# A nanobody against a Serratia toxin

The target is a toxin from Serratia, with the sequence: MPIYKLSVLADEDIYHIVRYTLQHFGLTQAKRYHEELIKVFELLAQNAGLGAECHWVCQDMRRFQYKKHGIYIIKQGDEVLISRVLHQSMDIEALDFPT

The starting nanobody, numbered sequentially along its chain, is: ELQLVESGGGLVQAGGSLTVSCAASGFPIIISLVGWSRQAPGKERELVAGINFYDSTYYADTVKGRFTISRDNAKNTLYLQMNSLKPEDTAMYYCARFIATPRPTLGGARYWGQGTQVTVSG

Modelled complex:
């Protein structure tokens, strides 16, 4: 099984995305998108080289775009940390990226 | 704001059944990874059961086939139905909300209730 970890902030990011989807598009869509995100995290855990380097955030940080969200990851030994999951329109320069 | 309140514990004879409940407030359980852990006197806390946001369930080997986790969106309440209870099931049962992974881990528990005692005699 591929192994990834979520930062506290990434967990909060995901919760807010899923709650937004629930509120505006209903439960079926919220569950589906949540499941899609989990599958992407599993893919990234197996293929930590996916996405583009984000050196301006942190050395070794990578960003993988999925639909309207950028998924920020860093490889930590044999695991991948999901640092943040942010809507593509967000201004990321003022945000914290856990490592 | 976020609260988890367990209830329904008590004393039951070996071979009996009991359901414990966890009323959640401050978040909708239907889109969360939630579950149950337990701690017996003098033992480490162990994960018992979990249910994730797409309704996949997980059970410890020691309870598989005997315990059933479920939730009610309308009441925002998590349940654990315990059948064929054994003295070894005696413990304080805690419900928890976990970080959003496919399977719960003890280290991933972010919020817990105060627990409800289940005692199995005989």
């Amino acid at each position: 099984m591929p192994i990834y970890k979520l930062s506290v902030l990434a967990d909060e990011d995901i919760y807010h995305i899923v709650r937004y989807t629930l509120q505006h598009f209903g439960l079926t869509q919220a569950k589906r998108y949540h499941e899609e995100l989990i599958k992407v995290f599993e893919l990234l855990a197996q293929n930590a080289g996916l996405g583009a380097e984000c050196h301006w955030v942190c050395q070794d940080m990578r960003r993988f775009q999925y639909k309207k969200h950028g998924i920020y990851i860093i490889k930590q030994g044999d695991e991948v940390l999901i640092s943040r999951v942010l809507h593509q329109s967000m201004d990321i320069e003022a945000l914290d990226f856990p490592t | 704001e976020l609260q988890l309140v367990e209830s329904g514990g008590g004393l039951v004879q070996a071979g009996g059944s009991l359901t414990v409940s966890c009323a959640a407030s401050g978040f909708p359980i239907i889109i969360s990874l939630v579950g149950w852990s337990r701690q017996a006197p003098g033992k480490e806390r162990e994960l018992v059961a979990g249910i994730n946001f797409y309704d996949s369930t997980y059970y410890a080997d020691t309870v598989k086939g005997r315990f059933t986790i479920s939730r009610d969106n309308a009441k925002n309440t998590l349940y654990l139905q315990m059948n064929s209870l054994k003295p070894e099931d005696t413990a304080m049962y805690y419900c928890a909300r976990f970080i959003a992974t496919p399977r719960p881990t003890l280290g991933g528990a972010r919020y817990w209730g105060q627990g409800t005692q289940v005692t199995v005699s005989g």

All structures and effects on binding described here are computed estimates, and none has been tested by experiment.

## CDR2 and the helical face

The first trial, Y54F + R110E, gives a far poorer predicted binder than the starting design. Originally, Y54 in CDR2 rests against the toxin's E35, while R110 in CDR3 forms salt bridges with the toxin's D11 and E12. The variant cannot be placed reliably on the target. A carboxylate facing those acids is a plausible cause, though the tyrosine loses its hydroxyl at the same time.

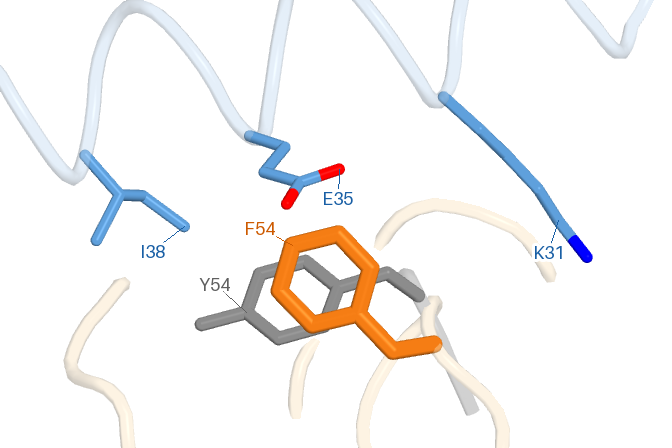
Y54F beside target K31, E35 and I38, with the old side chain in gray, the new one in orange and target residues in blue. The close-ups each come from a single predicted structure, whose polar contacts are dashed; the discussion ignores those that don't recur across predictions.

With F53I + Y54F, predicted affinity is higher, and this becomes the best design so far. Position 53 shifts from target H34 and I38 to K31 and H34, and the ring at 54 spreads from E35 across K31, H34 and I38 too. The smaller isoleucine may make room for its neighbor. An unfavorable approach between framework R71 and target K31 also disappears. Since F54 is tolerated here, R110E looks the likelier culprit in the first trial.

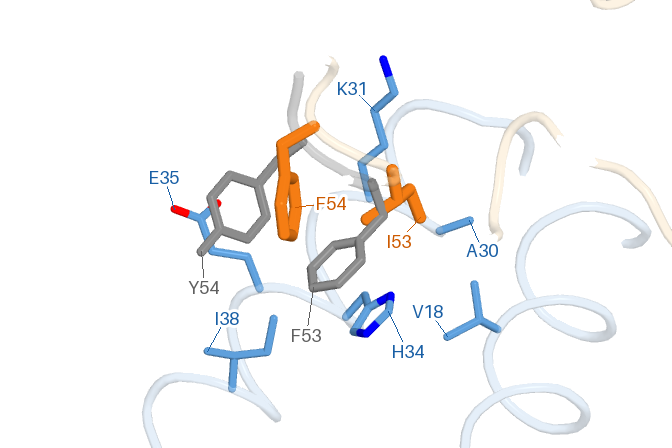
F53I + Y54F among target V18, A30, K31, H34, E35 and I38.

Next, P28L + F54Y is expected to enhance affinity greatly, and both substitutions are carried forward. In CDR1, the proline lay against target Y15, R19 and L22; leucine stays on R19 and makes a backbone hydrogen bond to Y15, perhaps because the main chain is freed from the proline ring. The restored Y54 gives up target I38 but hydrogen-bonds to H34 and the backbone of E35, which it did not do in the starting design. Either site could account for the gain.

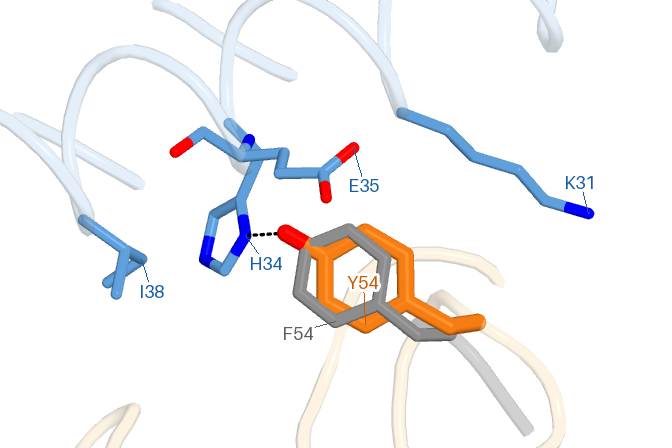
F54Y with target K31, H34, E35 and I38.

## Around the toxin's D11 and Y15

A100S + R110Y leaves predicted binding essentially unchanged and is not kept. Serine preserves the alanine's backbone hydrogen bond to target D11 and adds a bond to H34. Binder R110, which by now leans on target V8, gives way to a tyrosine that does the same and also bonds to D11. Meanwhile binder R97 loses its salt bridge to D11, so gains and losses may cancel.

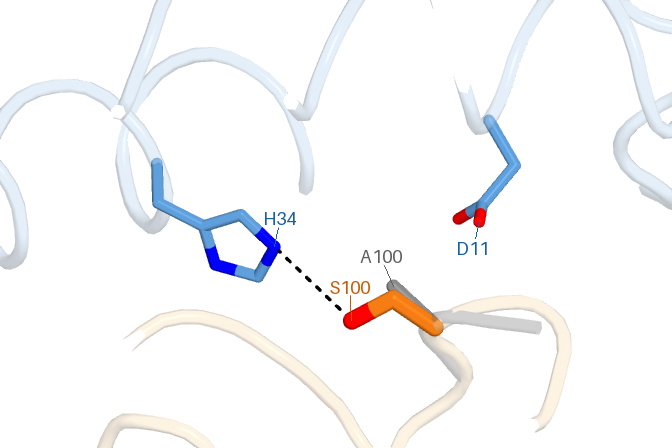
A100S near target D11 and H34.

The I31L + Y54R variant is expected to be a weaker binder than the best design so far. Leucine at 31 keeps the isoleucine's contacts with target Y15, V18 and R19 and extends to L22. Arginine at 54 forms a salt bridge with target E35 but abandons K31 and H34. The charge pair seems a poor trade for a well-seated ring, although the leucine may share the blame.

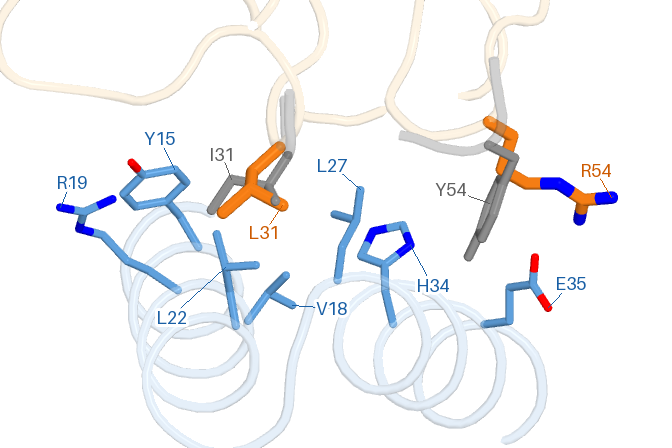
I31L + Y54R with target Y15, V18, R19, L22, L27, H34 and E35.

S32Y, alone in CDR1, sharply reduces predicted affinity. The serine only grazes target Y15, whereas the tyrosine lies against Y15 and D11 and hydrogen-bonds to both the side chain and the backbone of D11. These added contacts do not explain the loss. Crowding, or the cost of stripping water from the aspartate, is possible but conjectural.

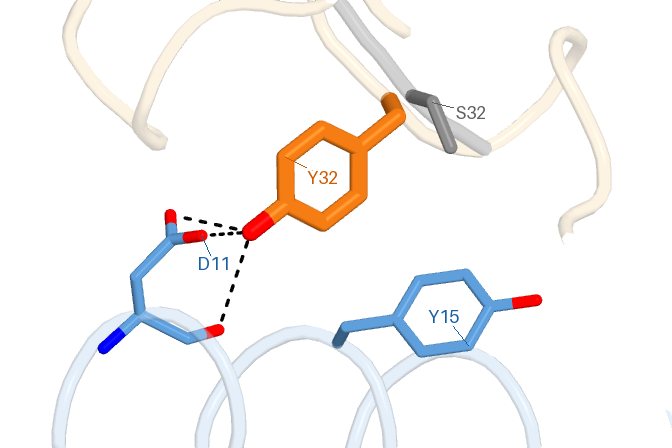
S32Y next to target D11 and Y15.

For I53D + R97N, predicted affinity is much lower. Until now I53 has rested on target K31 and H34, and R97 in CDR3 has paired with target D11; with both replaced, no dependable binding mode emerges. The pair puts a charge at a nonpolar contact and removes a salt bridge, and either could be costly.

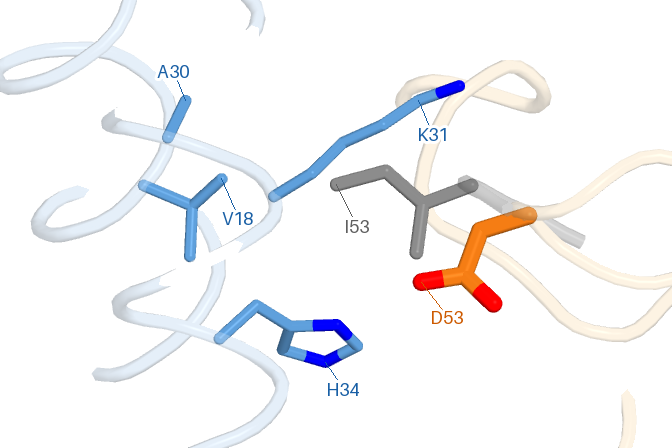
I53D with target V18, A30, K31 and H34.

Changing the CDR3 arginines with R97E + R110S also yields a far poorer predicted binder. Position 97 now holds a negative charge close to target D11, its former salt-bridge partner, and serine at 110 loses the contact with target V8. Binder Y54 slips off target K31 as well. As in the first trial, an acid facing this acidic patch appears unwelcome.

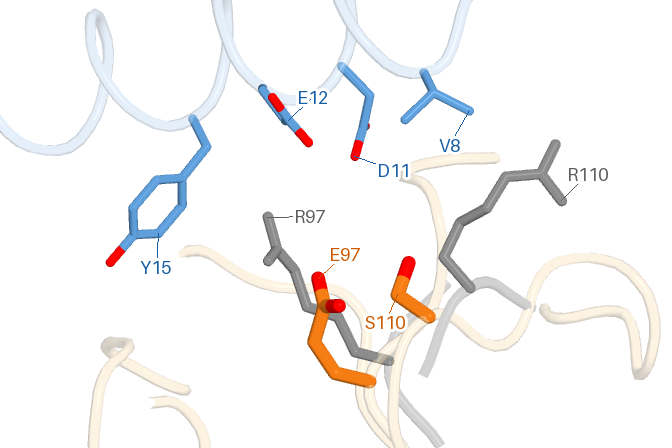
R97E + R110S beside target V8, D11, E12 and Y15.

## CDR3 and its neighboring loops

A100Y is expected to make a stronger binder, and it is carried into the best design so far. The backbone hydrogen bond to target D11 survives, and the ring reaches H34 and I38, which the alanine's methyl group could not. This covers the nonpolar I38 that position 54 left earlier. The new packing apparently outweighs the loss of binder R97's salt bridge to D11 and of binder I99's contact with target L6.

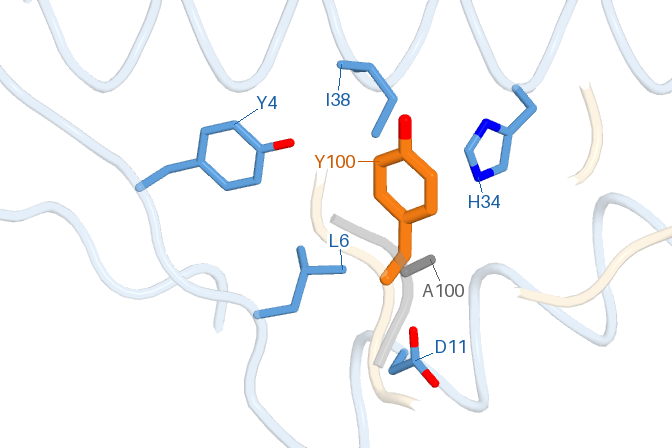
A100Y among target Y4, L6, D11, H34 and I38.

Predicted binding is reduced by F27V + Y54S. In CDR1, valine still touches target Y15, as the phenylalanine did. Serine at 54 hydrogen-bonds to target E35 but cannot reproduce the tyrosine's spread over K31, H34 and E35, and binder Y100 moves from target I38 toward I14 and Y15. The missing ring at 54 is the more evident loss, though it is not tested alone.

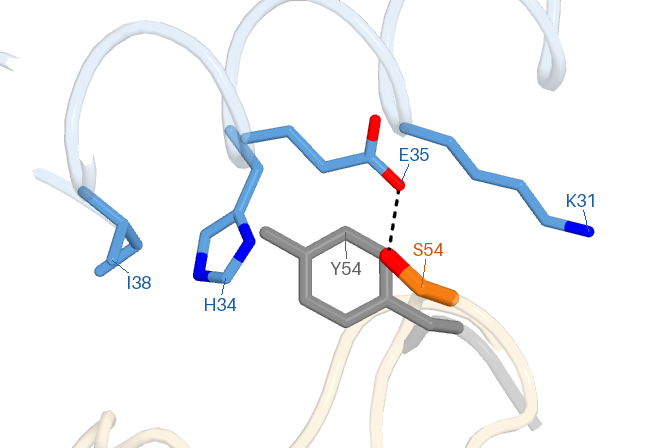
Y54S with target K31, H34, E35 and I38.

The single substitution I31Q is expected to reduce affinity severely. The isoleucine sits against target Y15, V18 and R19, on neighboring turns of a helix, and with glutamine the model finds no convincing placement for the nanobody. An amide needs hydrogen-bond partners when buried, and a surface of ring and aliphatic carbons probably offers too few.

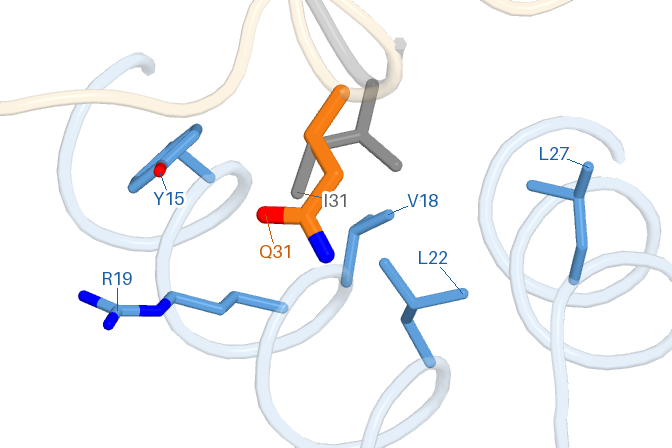
I31Q, laid onto the earlier design's pose, with target Y15, V18, R19, L22 and L27.

After I30M + R110V, predicted affinity is about the same, so neither is retained. Methionine in CDR1 keeps the isoleucine's contact with target L27 and adds L22, while valine at 110 only brushes target V8, where the arginine had settled. Binder R97 regains its salt bridge to target D11. Unless opposing effects cancel, positions 30 and 110 both allow some latitude.

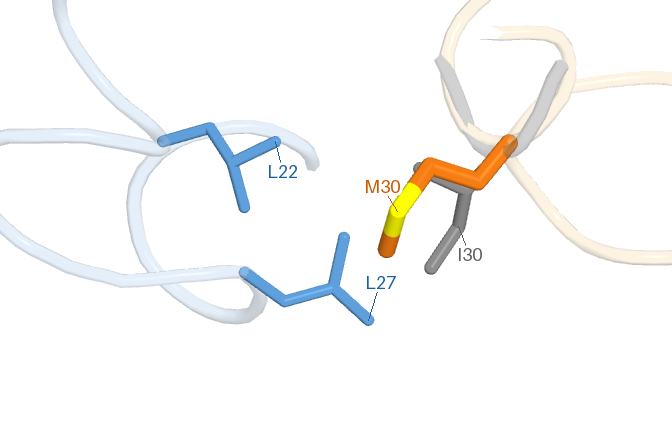
I30M beside target L22 and L27.

## Around the toxin's K31, H34 and I38

Y100S on its own gives a poorer predicted binder. Serine maintains the backbone hydrogen bond to target D11 but loses H34 and I38, and the return of binder I99 to target L6 does not compensate. Alanine, serine and tyrosine all make that backbone bond, so the tyrosine's advantage most likely lies in its ring.

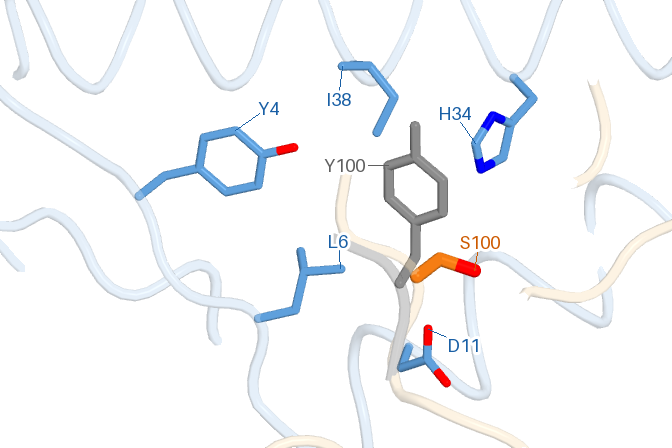
Y100S among target Y4, L6, D11, H34 and I38.

Combining I53F + Y100S likewise lowers predicted affinity. Phenylalanine at 53 keeps target K31 and H34 and adds V18, L27 and A30, but binder D55 loses its salt bridge to K31. Serine at 100 again forfeits H34 and I38, despite further hydrogen bonding to target D11. Y100S alone has a similar outcome, so the fair conclusion is that the broader contact at 53 does not rescue it.

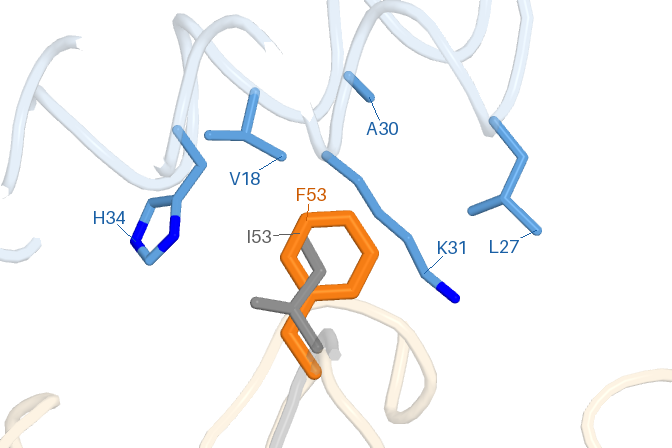
I53F with target V18, L27, A30, K31 and H34.

The I53E + I99K variant is expected to be a much weaker binder. Glutamate trades the isoleucine's packing against target K31 and H34 for a hydrogen bond to H34. Its neighbors are disturbed too: Y54 loses its packing on H34 and its bond to the E35 backbone, and D55 parts from K31. In CDR3, lysine stays against target D11 and bonds to the L6 backbone, but leaves V8. Both substitutions put charge where a nonpolar side chain sat, which may be the common problem.

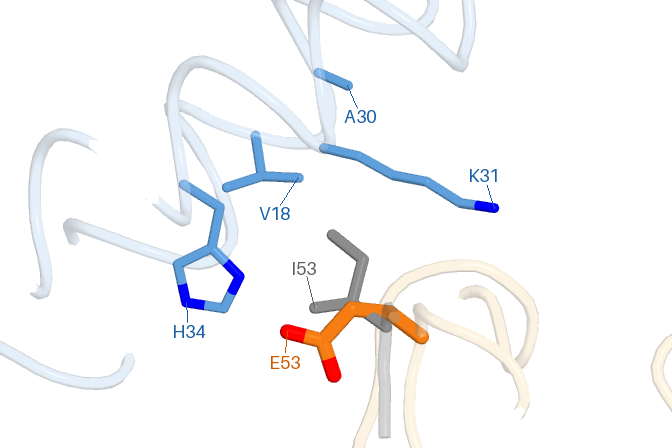
I53E near target V18, A30, K31 and H34.

D55E makes no appreciable difference to predicted binding, and the aspartate stays. Either acid at this CDR2 position forms the salt bridge with target K31. The flexible lysine can presumably accommodate a partner that is longer by a methylene group.

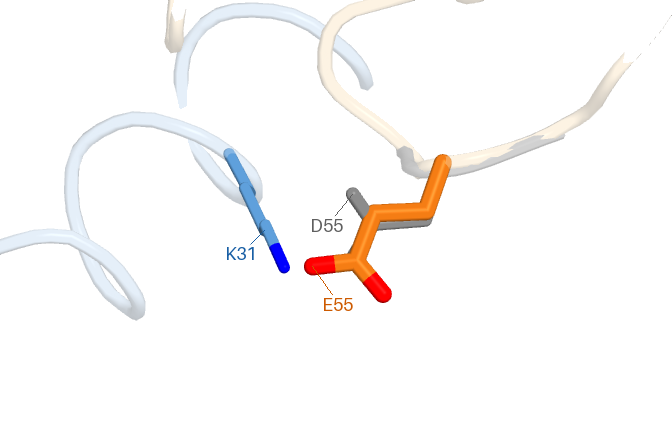
D55E beside target K31.

With L33Y + Y100N, predicted binding is reduced. Position 33 in CDR1 makes no lasting contact with the toxin as either leucine or tyrosine. Asparagine at 100 keeps the backbone bond to target D11 and hydrogen-bonds to H34, but loses the ring's packing against H34 and I38. This agrees with the serine result in suggesting that a small polar group cannot replace the ring, although an indirect effect of Y33 remains possible.

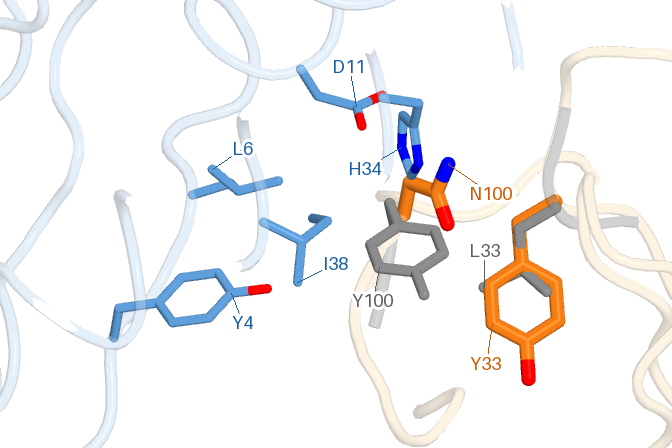
L33Y + Y100N with target Y4, L6, D11, H34 and I38.

Y54A + R97I is expected to reduce affinity. Alanine at 54 no longer engages the toxin, giving up the tyrosine's packing and hydrogen bonds along target K31, H34 and E35. Isoleucine at 97 is also out of contact, but the arginine was by now only skimming target D11 and Y15. The truncated tyrosine is therefore the likelier cause.

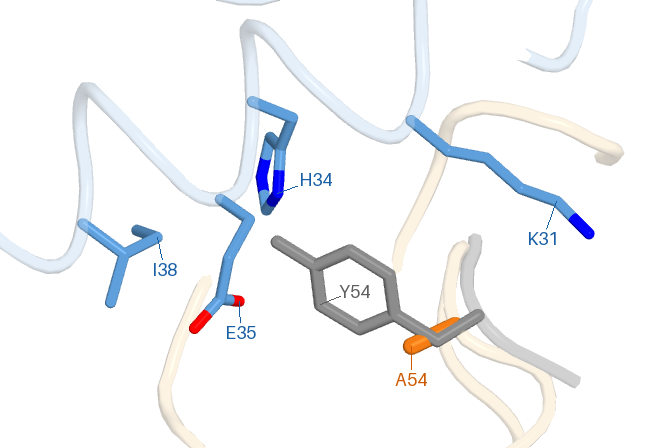
Y54A with target K31, H34, E35 and I38.

## The interface as a whole

The best design overall carries P28L + F53I + A100Y, with Y54 back as it began. It is a far better predicted binder than the starting nanobody, and its interface is modeled with confidence.

Its sequence is: ELQLVESGGGLVQAGGSLTVSCAASGFLIIISLVGWSRQAPGKERELVAGINIYDSTYYADTVKGRFTISRDNAKNTLYLQMNSLKPEDTAMYYCARFIYTPRPTLGGARYWGQGTQVTVSG

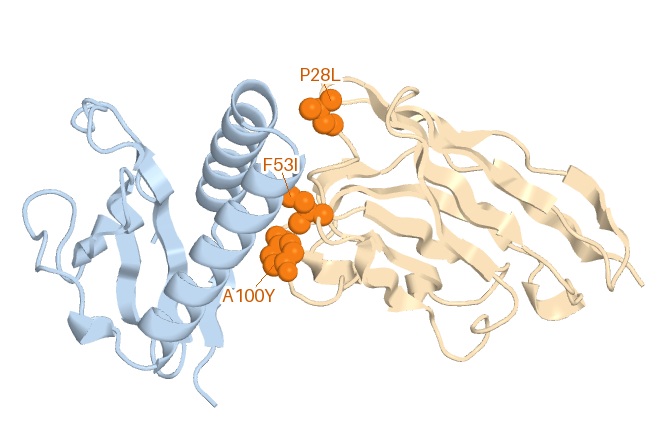
The whole final complex, with the target in pale blue, the binder in pale orange and the side chains that differ from the start as orange spheres.

The predictions favor a binder that covers the toxin's helical face with aliphatic and aromatic side chains, supported by hydrogen bonds. In CDR1, that means a nonpolar residue such as isoleucine at 31 against target Y15, V18 and R19, with F27 on Y15 and the backbone of L28 bonding to it. Position 30 appears to accept isoleucine or methionine against target L27.

In CDR2, the favored arrangement is isoleucine at 53 beside a tyrosine at 54 that spans target K31, H34 and E35, with either acid at 55 pairing with K31. In CDR3, I99 covers target V8 and D11, while tyrosine at 100 holds D11 through its backbone and lays its ring on H34 and I38. Of the retained substitutions, only this tyrosine shows its predicted benefit in isolation.

Single substitutions argue against glutamine at 31, a bulky tyrosine at 32 and a small side chain at 100. Paired substitutions, with less certainty, argue against acids at 53, giving up the aromatic ring at 54, and acids at 97 or 110 near the toxin's D11 and E12. Across these trials, the predictions generally favor keeping a well-seated nonpolar or aromatic side chain over exchanging it for a new hydrogen bond or salt bridge.